Designing a minibinder for a Rieske protein

The target is a Rieske (2Fe-2S) protein from Sphingomonadales, or possibly one domain of it.

Target: MIKDAETVKIAVAPLTDIPENGTRTFALHGKSVLVARTPAGVFAIENRCSHALQALEGGKLKGFHIFCPAHGVRFDMRDGSAMGRLTKLPINVWDVEIIDGVIHIGIDVE

Starting binder: SREEFERKVEEAARRIADMIDSGRPVYGNPLIDILIDLSVEEYMEVNNRLIERFPDYFYLPPYLQ

Predicted complex (target, then binder):
């Protein structure tokens, strides 16, 4: 039985550590979290494609979307939803807040 | 237009199908470079056509292909 998640806001890194139009991965509470920096916003997502359990690191960004480098599954980074029919399983996404130039991620500790 | 939609979908699907038929790896940057220029609607249709034509390629892990 899965207990209700407890969310903790964690200071992770300066925003400048993330390349513009790029990504960087962080290990946070046992999760591999990919942070994407785009003109459309900064997103924190699960670094694992739900189709093939492949890392999303190395995928390309377009607006709110990331393309998995394995078979090109396209995910919406705002809610984790997969596009197409290779998988219907979403990926986890987490809230991001930039405070004084530092990335904070609201992540569940369970 | 519907005509432009079909043309873009056919061309993208053809390019990816040609890569699969040639035996070159399709996943990664070459695959994304074709897909990233598509609208979501175009992407969905290309995805459907390719999966129907090459189901083993898209449902098997890359290391089993």
């Amino acid at each position: 039985m899965i207990k209700d998640a407890e969310t903790v806001k964690i200071a992770v890194a300066p925003l400048t550590d993330i390349p513009e139009n790029g990504t960087r991965t962080f290990a946070l509470h046992g999760k591999s979290v990919l942070v994407a920096r785009t003109p459309a916003g900064v997103f924190a997502i699960e670094n694992r494609c739900s189709h093939a359990l492949q890392a999303l690191e190395g995928g390309k960004l377009k607006g709110f979307h990331i393309f998995c480098p394995a078979h090109g599954v396209r995910f919406d980074m705002r809610d984790g939803s997969a596009m197409g029919r290779l998988t219907k399983l979403p990926i986890n996404v987490w809230d991001v807040e930039i405070i004084d130039g530092v990335i904070h991620i609201g992540i569940d500790v369970e | 237009s519907r005509e432009e939609f079909e043309r873009k979908v056919e061309e993208a699907a053809r390019r990816i199908a040609d890569m699969i038929d040639s035996g070159r790896p399709v996943y990664g940057n070459p695959l994304i470079d074709i897909l990233i220029d598509l609208s979501v609607e175009e992407y969905m249709e290309v995805n459907n056509r390719l999966i129907e034509r090459f189901p083993d390629y898209f449902y098997l892990p890359p290391y089993l292909q």

The 65-residue binder rests mainly on its second and third helices. In helix 2, Leu31, Ile32, Leu35 and Ile36 cover target Lys60, Phe67 and His71. In helix 3, Tyr43, Met44, Asn47 and Ile51 meet target Arg74 and the loop from Met83 to Leu86.

All structures here are computed, and so is every verdict on whether binding rises, falls or holds. Each step changes the binder and is compared with the parent, the best design so far.

Step 1. What does Leu35→Glu + Phe58→Met do? Leu35 packs on target Phe67 and Gly72; Phe58 lies against target His71 and Leu86, its backbone hydrogen-bonding to target His51.

Prediction: Affinity is far lower, with no reliable bound structure. Burying a charge beside Phe67 may be costly, but either change could be responsible.

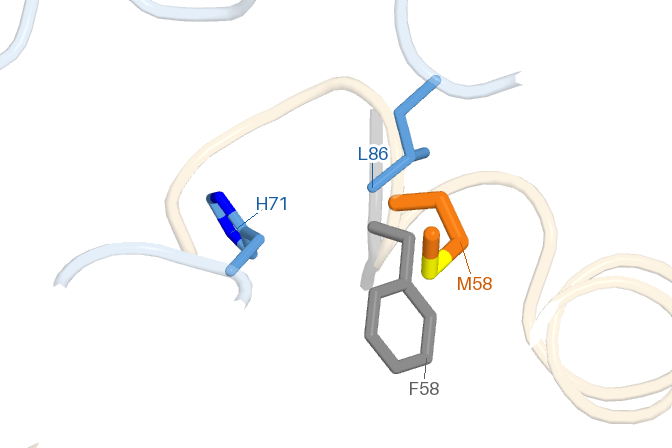
Phe58→Met on the parent's pose near target His71 and Leu86, with the old side chain gray, the new one orange and target residues blue. Each close-up shows one of several predicted models, with close polar atoms joined by dashes; the description keeps to bonds found in a majority of the models.

Step 2. How does Val40→Pro fare? Val40, early in helix 3, touches target Met83.

Prediction: The variant is predicted to bind more tightly and becomes the parent. Pro40 reaches target His65 and Arg74 as well as Met83. Proline suits a helix's first turn and may steady this one.

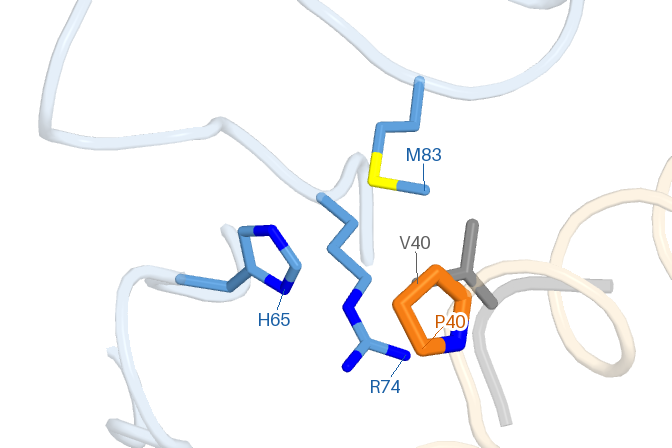
Val40→Pro with target His65, Arg74 and Met83.

Step 3. What follows from Ile51→Val? This helix 3 residue leans on target Arg85.

Prediction: Affinity is essentially unchanged, and the parent stays. Valine still meets Arg85, so the extra methyl group seems dispensable.

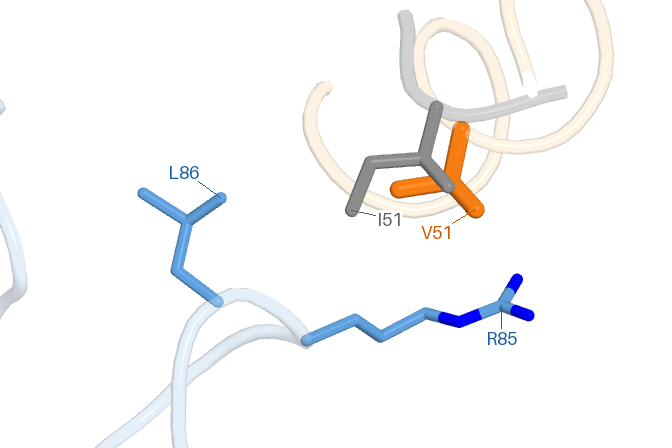
Ile51→Val with target Arg85 and Leu86.

Step 4. What about Met44→Trp? Met44 rests on target Met83 and Gly84.

Prediction: Binding is about the same, and Met44 stays. Tryptophan shifts onto Gly84 and Arg85 while binder Pro40 leaves target His65 and Arg74, so gains and losses may cancel.

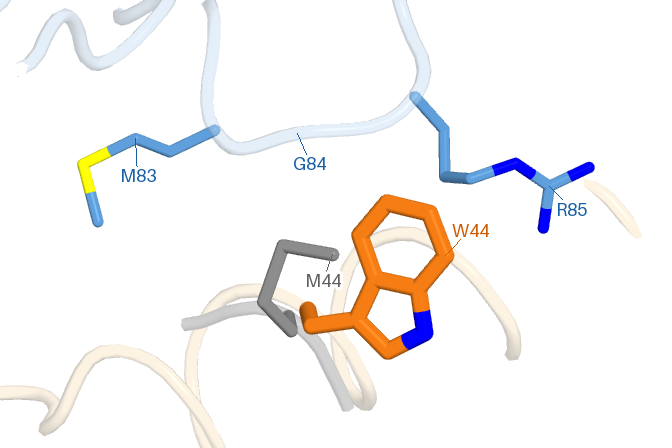
Met44→Trp with target Met83, Gly84 and Arg85.

Step 5. Does Asn29→Asp matter? Asn29, in helix 2, only grazes target Lys60.

Prediction: Affinity is higher, and Asp29 is carried forward. The contact remains marginal and does not explain the gain. Aspartate may attract the lysine from a distance or stabilize the start of the helix.

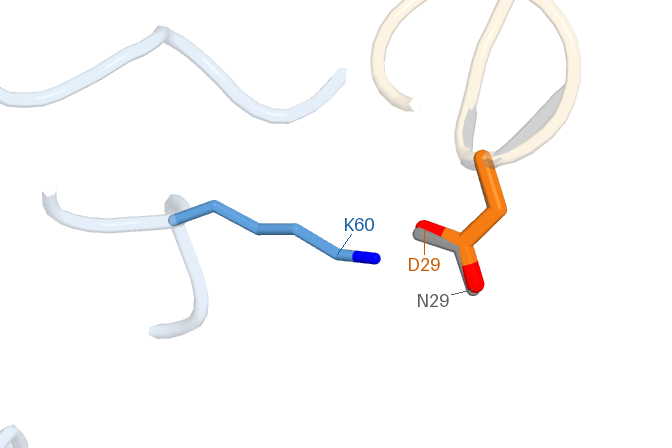
Asn29→Asp with target Lys60.

Step 6. What does Gly28→Ile + Pro40→Leu do? Loop residue Gly28 now forms a backbone hydrogen bond with target Ala70, and Pro40 sits against target His65 and Arg74.

Prediction: The pair is predicted to bind far more weakly, without a dependable docking position. Glycine and proline both shape the backbone, and losing either could distort it.

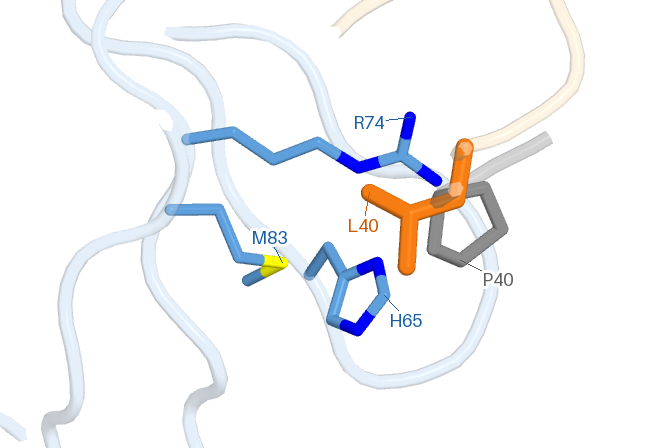
Pro40→Leu with target His65, Arg74 and Met83.

Step 7. How does Leu38→Lys fare? Leu38 lies between helices 2 and 3, its backbone hydrogen-bonded to target Arg74.

Prediction: Affinity is far lower, and the placement becomes uncertain. Lysine has the same backbone, so the leucine side chain may be needed to hold the loop in shape.

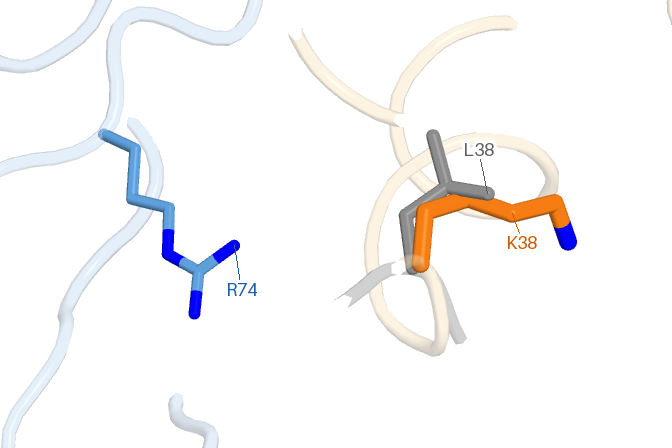
Leu38→Lys with target Arg74.

Step 8. What follows from Leu35→Val? Leu35 spans target Phe67 and Gly72.

Prediction: This variant is predicted to bind more weakly. Valine keeps Phe67 but misses Gly72, and binder Ile36 loses its backbone hydrogen bond to target Lys62. The shorter side chain probably underfills the site.

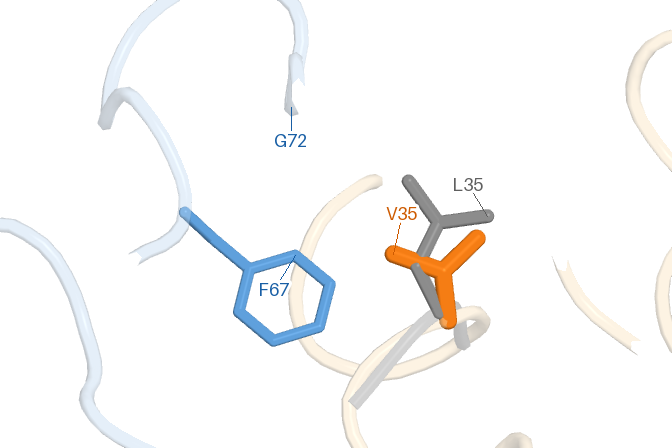
Leu35→Val with target Phe67 and Gly72.

Step 9. What about Tyr43→Glu? Tyr43 packs on target Phe67, Arg74 and Met83 and hydrogen-bonds to the backbone of Gly72 and Arg74.

Prediction: Affinity is far lower, and no convincing complex emerges. Despite the nearby arginine, glutamate probably cannot replace a ring that both fills space and positions a hydroxyl.

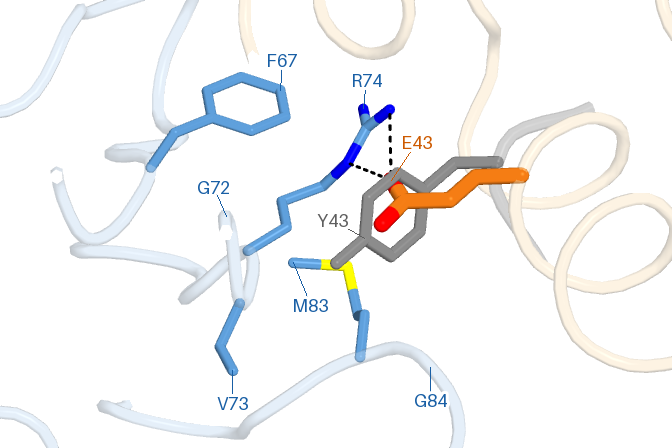
Tyr43→Glu with target Phe67, Gly72, Arg74 and Met83.

Step 10. What does Leu38→Asp do? The parent's leucine meets target Arg74 through its backbone.

Prediction: Binding is far weaker, with the arrangement unresolved. Both charges now fare badly here, which suggests a need for nonpolar packing.

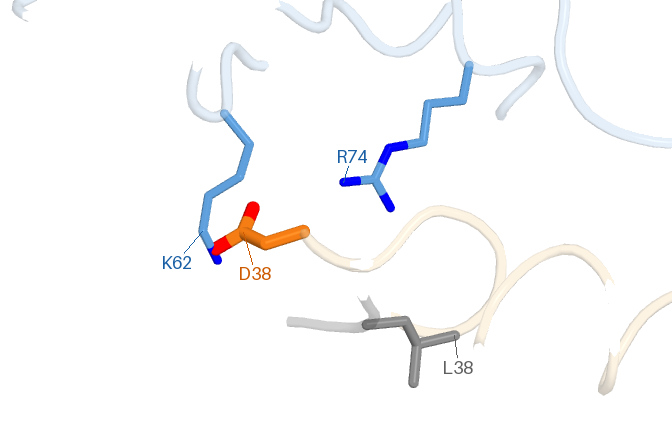
Leu38→Asp on the parent's pose near target Lys62 and Arg74.

Step 11. How does Leu35→Phe + Tyr43→Arg fare? Both original residues contact target Phe67 and Gly72, and Tyr43 also reaches Arg74 and Met83.

Prediction: Affinity is far lower, and the binder has no trustworthy position. Phenylalanine might crowd the site, and arginine might repel target Arg74; their effects cannot be separated.

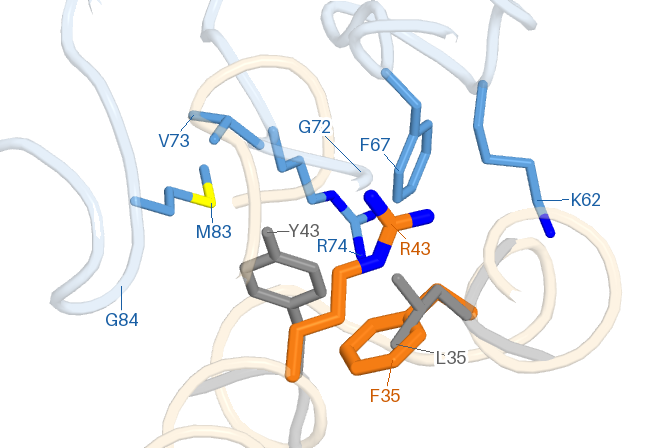
Leu35→Phe + Tyr43→Arg on the parent's pose near target Phe67, Gly72, Arg74 and Met83.

Step 12. What follows from Leu31→Phe + Leu35→Ile? Leu31 lies on target His71, a helical turn from Leu35 on target Phe67 and Gly72.

Prediction: The variant is predicted to bind far more weakly, with no credible fit. Both replacements are hydrophobic, so shape probably matters at one or both positions.

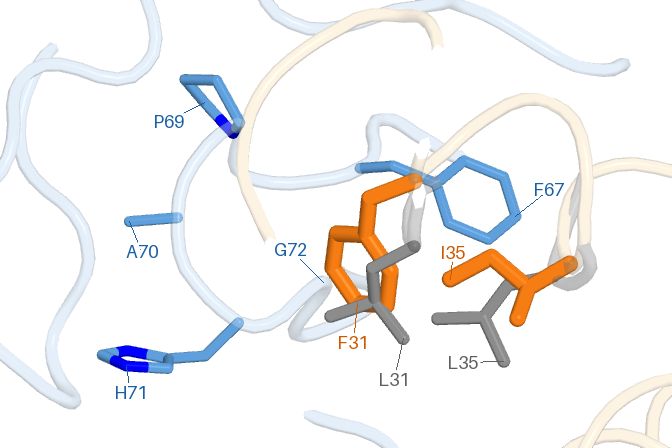
Leu31→Phe + Leu35→Ile with target Phe67, His71 and Gly72.

Step 13. What about Asp29→Asn + Ile32→Val? Asp29 brushes target Lys60, while Ile32 packs on Lys60 and Phe67.

Prediction: Affinity is lower. Both positions keep their partners, though a salt bridge between binder Asp37 and target Lys62 disappears. Undoing step 5 could account for the loss, leaving valine's effect unknown.

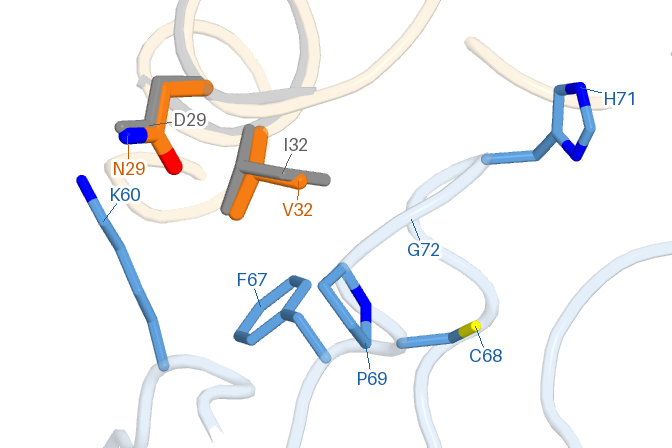
Asp29→Asn + Ile32→Val with target Lys60 and Phe67.

Step 14. What does Asn48→Asp + Glu52→Ser do? In the parent, both helix 3 residues make only glancing contact with target Arg85.

Prediction: The pair is predicted to bind more tightly, and both changes enter the parent. Asp48 packs against Arg85 and forms a salt bridge, while Ser52 hydrogen-bonds to it. The acid may be better placed now, though neither change is tested alone.

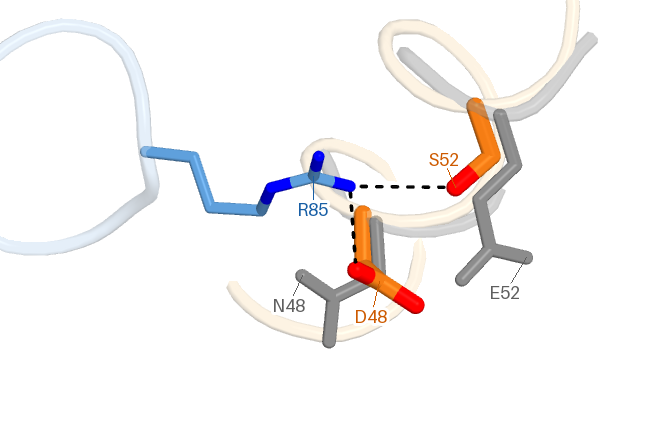
Asn48→Asp + Glu52→Ser with target Arg85.

Step 15. How does Met44→Asp fare? Met44 still covers target Met83 and Gly84.

Prediction: Affinity is lower. Asp44 forms a salt bridge with target Arg85 but abandons Met83 and Gly84, and binder Leu38 loses its bond to target Arg74. Since tryptophan is tolerated, nonpolar bulk seems more useful here than charge.

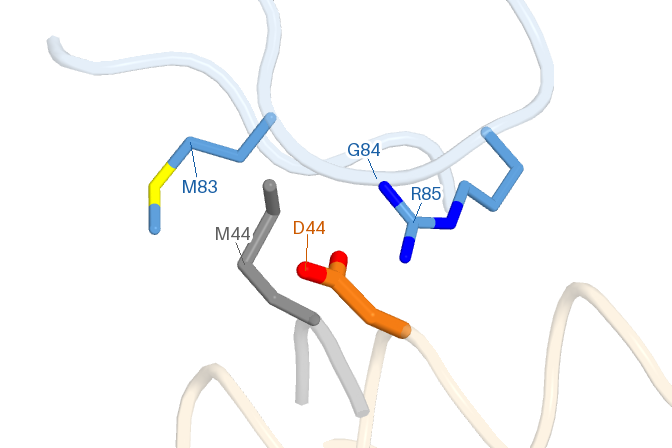
Met44→Asp with target Met83, Gly84 and Arg85.

Step 16. What follows from Asn47→Met? Asn47 touches target Gly84 and hydrogen-bonds to the backbone of Arg85.

Prediction: Binding is weaker. Methionine merely skims target His71, Gly72 and Leu86. It cannot reproduce the amide's hydrogen bond, which probably helps anchor helix 3.

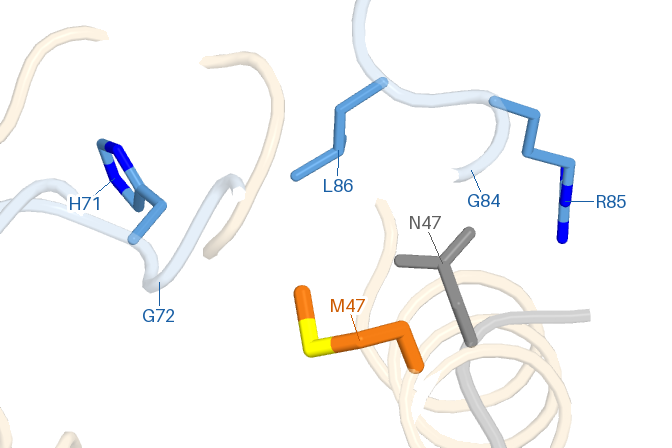
Asn47→Met with target His71, Gly72, Gly84, Arg85 and Leu86.

Step 17. What about Asp29→Asn alone? Asp29 remains at the fringe of target Lys60.

Prediction: Affinity is far lower. Asparagine also grazes Lys60, but binder Tyr27 leaves target His71 and Gly28 loses its bond to target Ala70. Together with step 5, this suggests that the charge helps seat this end of the binder.

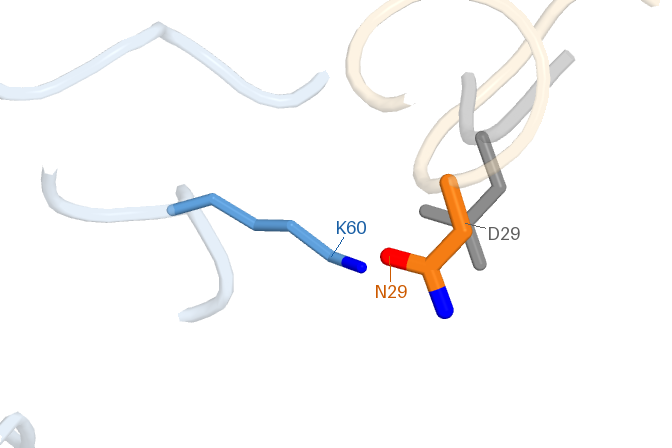
Asp29→Asn with target Lys60.

Step 18. What does Leu31→Met do? Leu31 packs against target His71.

Prediction: The variant is predicted to bind far more weakly. Methionine keeps His71, and binder Tyr57 moves onto it, but binder Tyr27 and Gly28 lose their hold on target Ala70 and His71. Leucine's branched shape may support that loop.

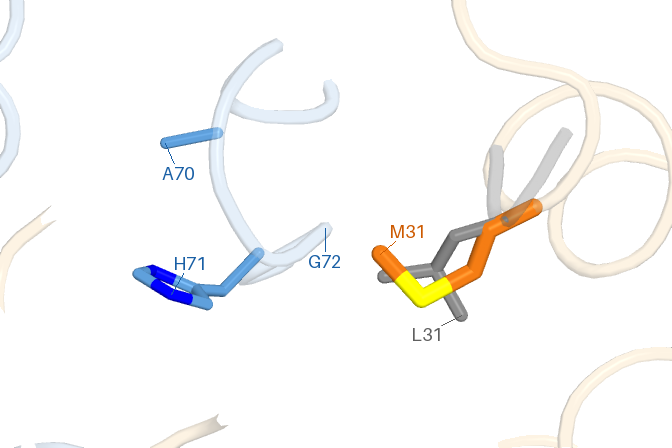
Leu31→Met with target Ala70, His71 and Gly72.

Step 19. How does Tyr59→Gly fare? Tyr59, in helix 4, touches target Leu86 in the starting design but has no consistent partner in the parent.

Prediction: Affinity is higher, and Gly59 is kept. Glycine makes no lasting contact either, and binder Ile32 loses target Phe67, so the contacts do not explain the gain.

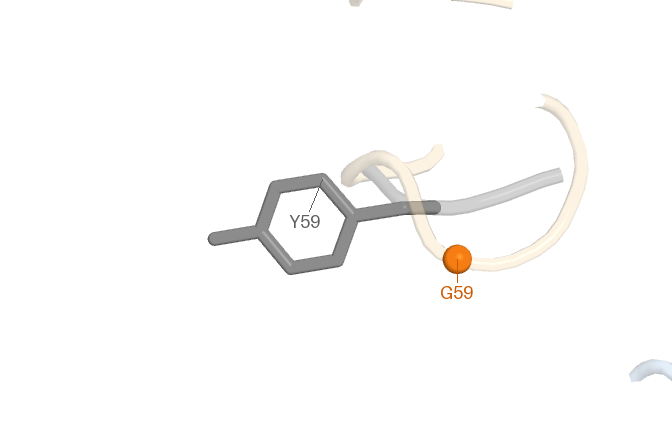
Tyr59→Gly with the two binders overlaid and no target residue near enough to draw.

The best design combines Asn29→Asp + Val40→Pro + Asn48→Asp + Glu52→Ser + Tyr59→Gly. It is predicted to bind far more tightly than the start, with a confidently modelled interface.

Final binder: SREEFERKVEEAARRIADMIDSGRPVYGDPLIDILIDLSPEEYMEVNDRLISRFPDYFGLPPYLQ

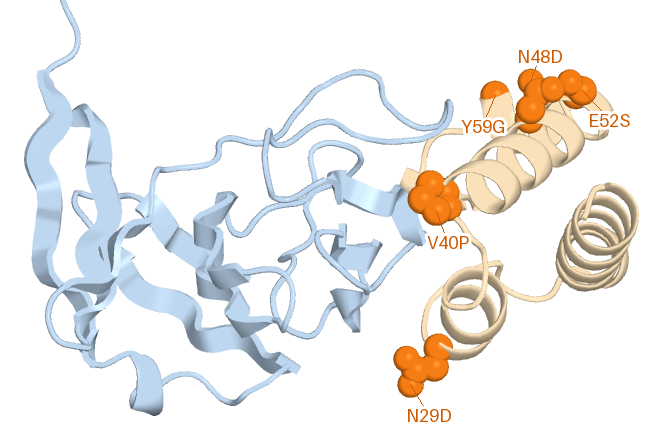
The final complex, with the target pale blue, the binder pale orange and side chains that differ from the start as orange spheres.

The predictions favor a closely fitted core over target Phe67, His71 and Gly72: leucines at binder positions 31 and 35, and Tyr43 combining ring packing with hydrogen bonds to the target backbone. Around it they favor Leu38 in the connecting loop, Pro40 beside target His65 and Arg74, a large nonpolar residue at 44, and the Asn47 amide against the backbone of target Arg85. Position 51 accepts isoleucine or valine, and glycine is preferred to tyrosine at 59 for reasons that remain unclear.

Negative charge is favored at the edges, with Asp29 near target Lys60 and Asp48, accompanied by Ser52, at target Arg85. The predictions argue against charge at 38, 43 or 44, against reshaping the core leucines, and against trading established packing or hydrogen bonds for a new contact.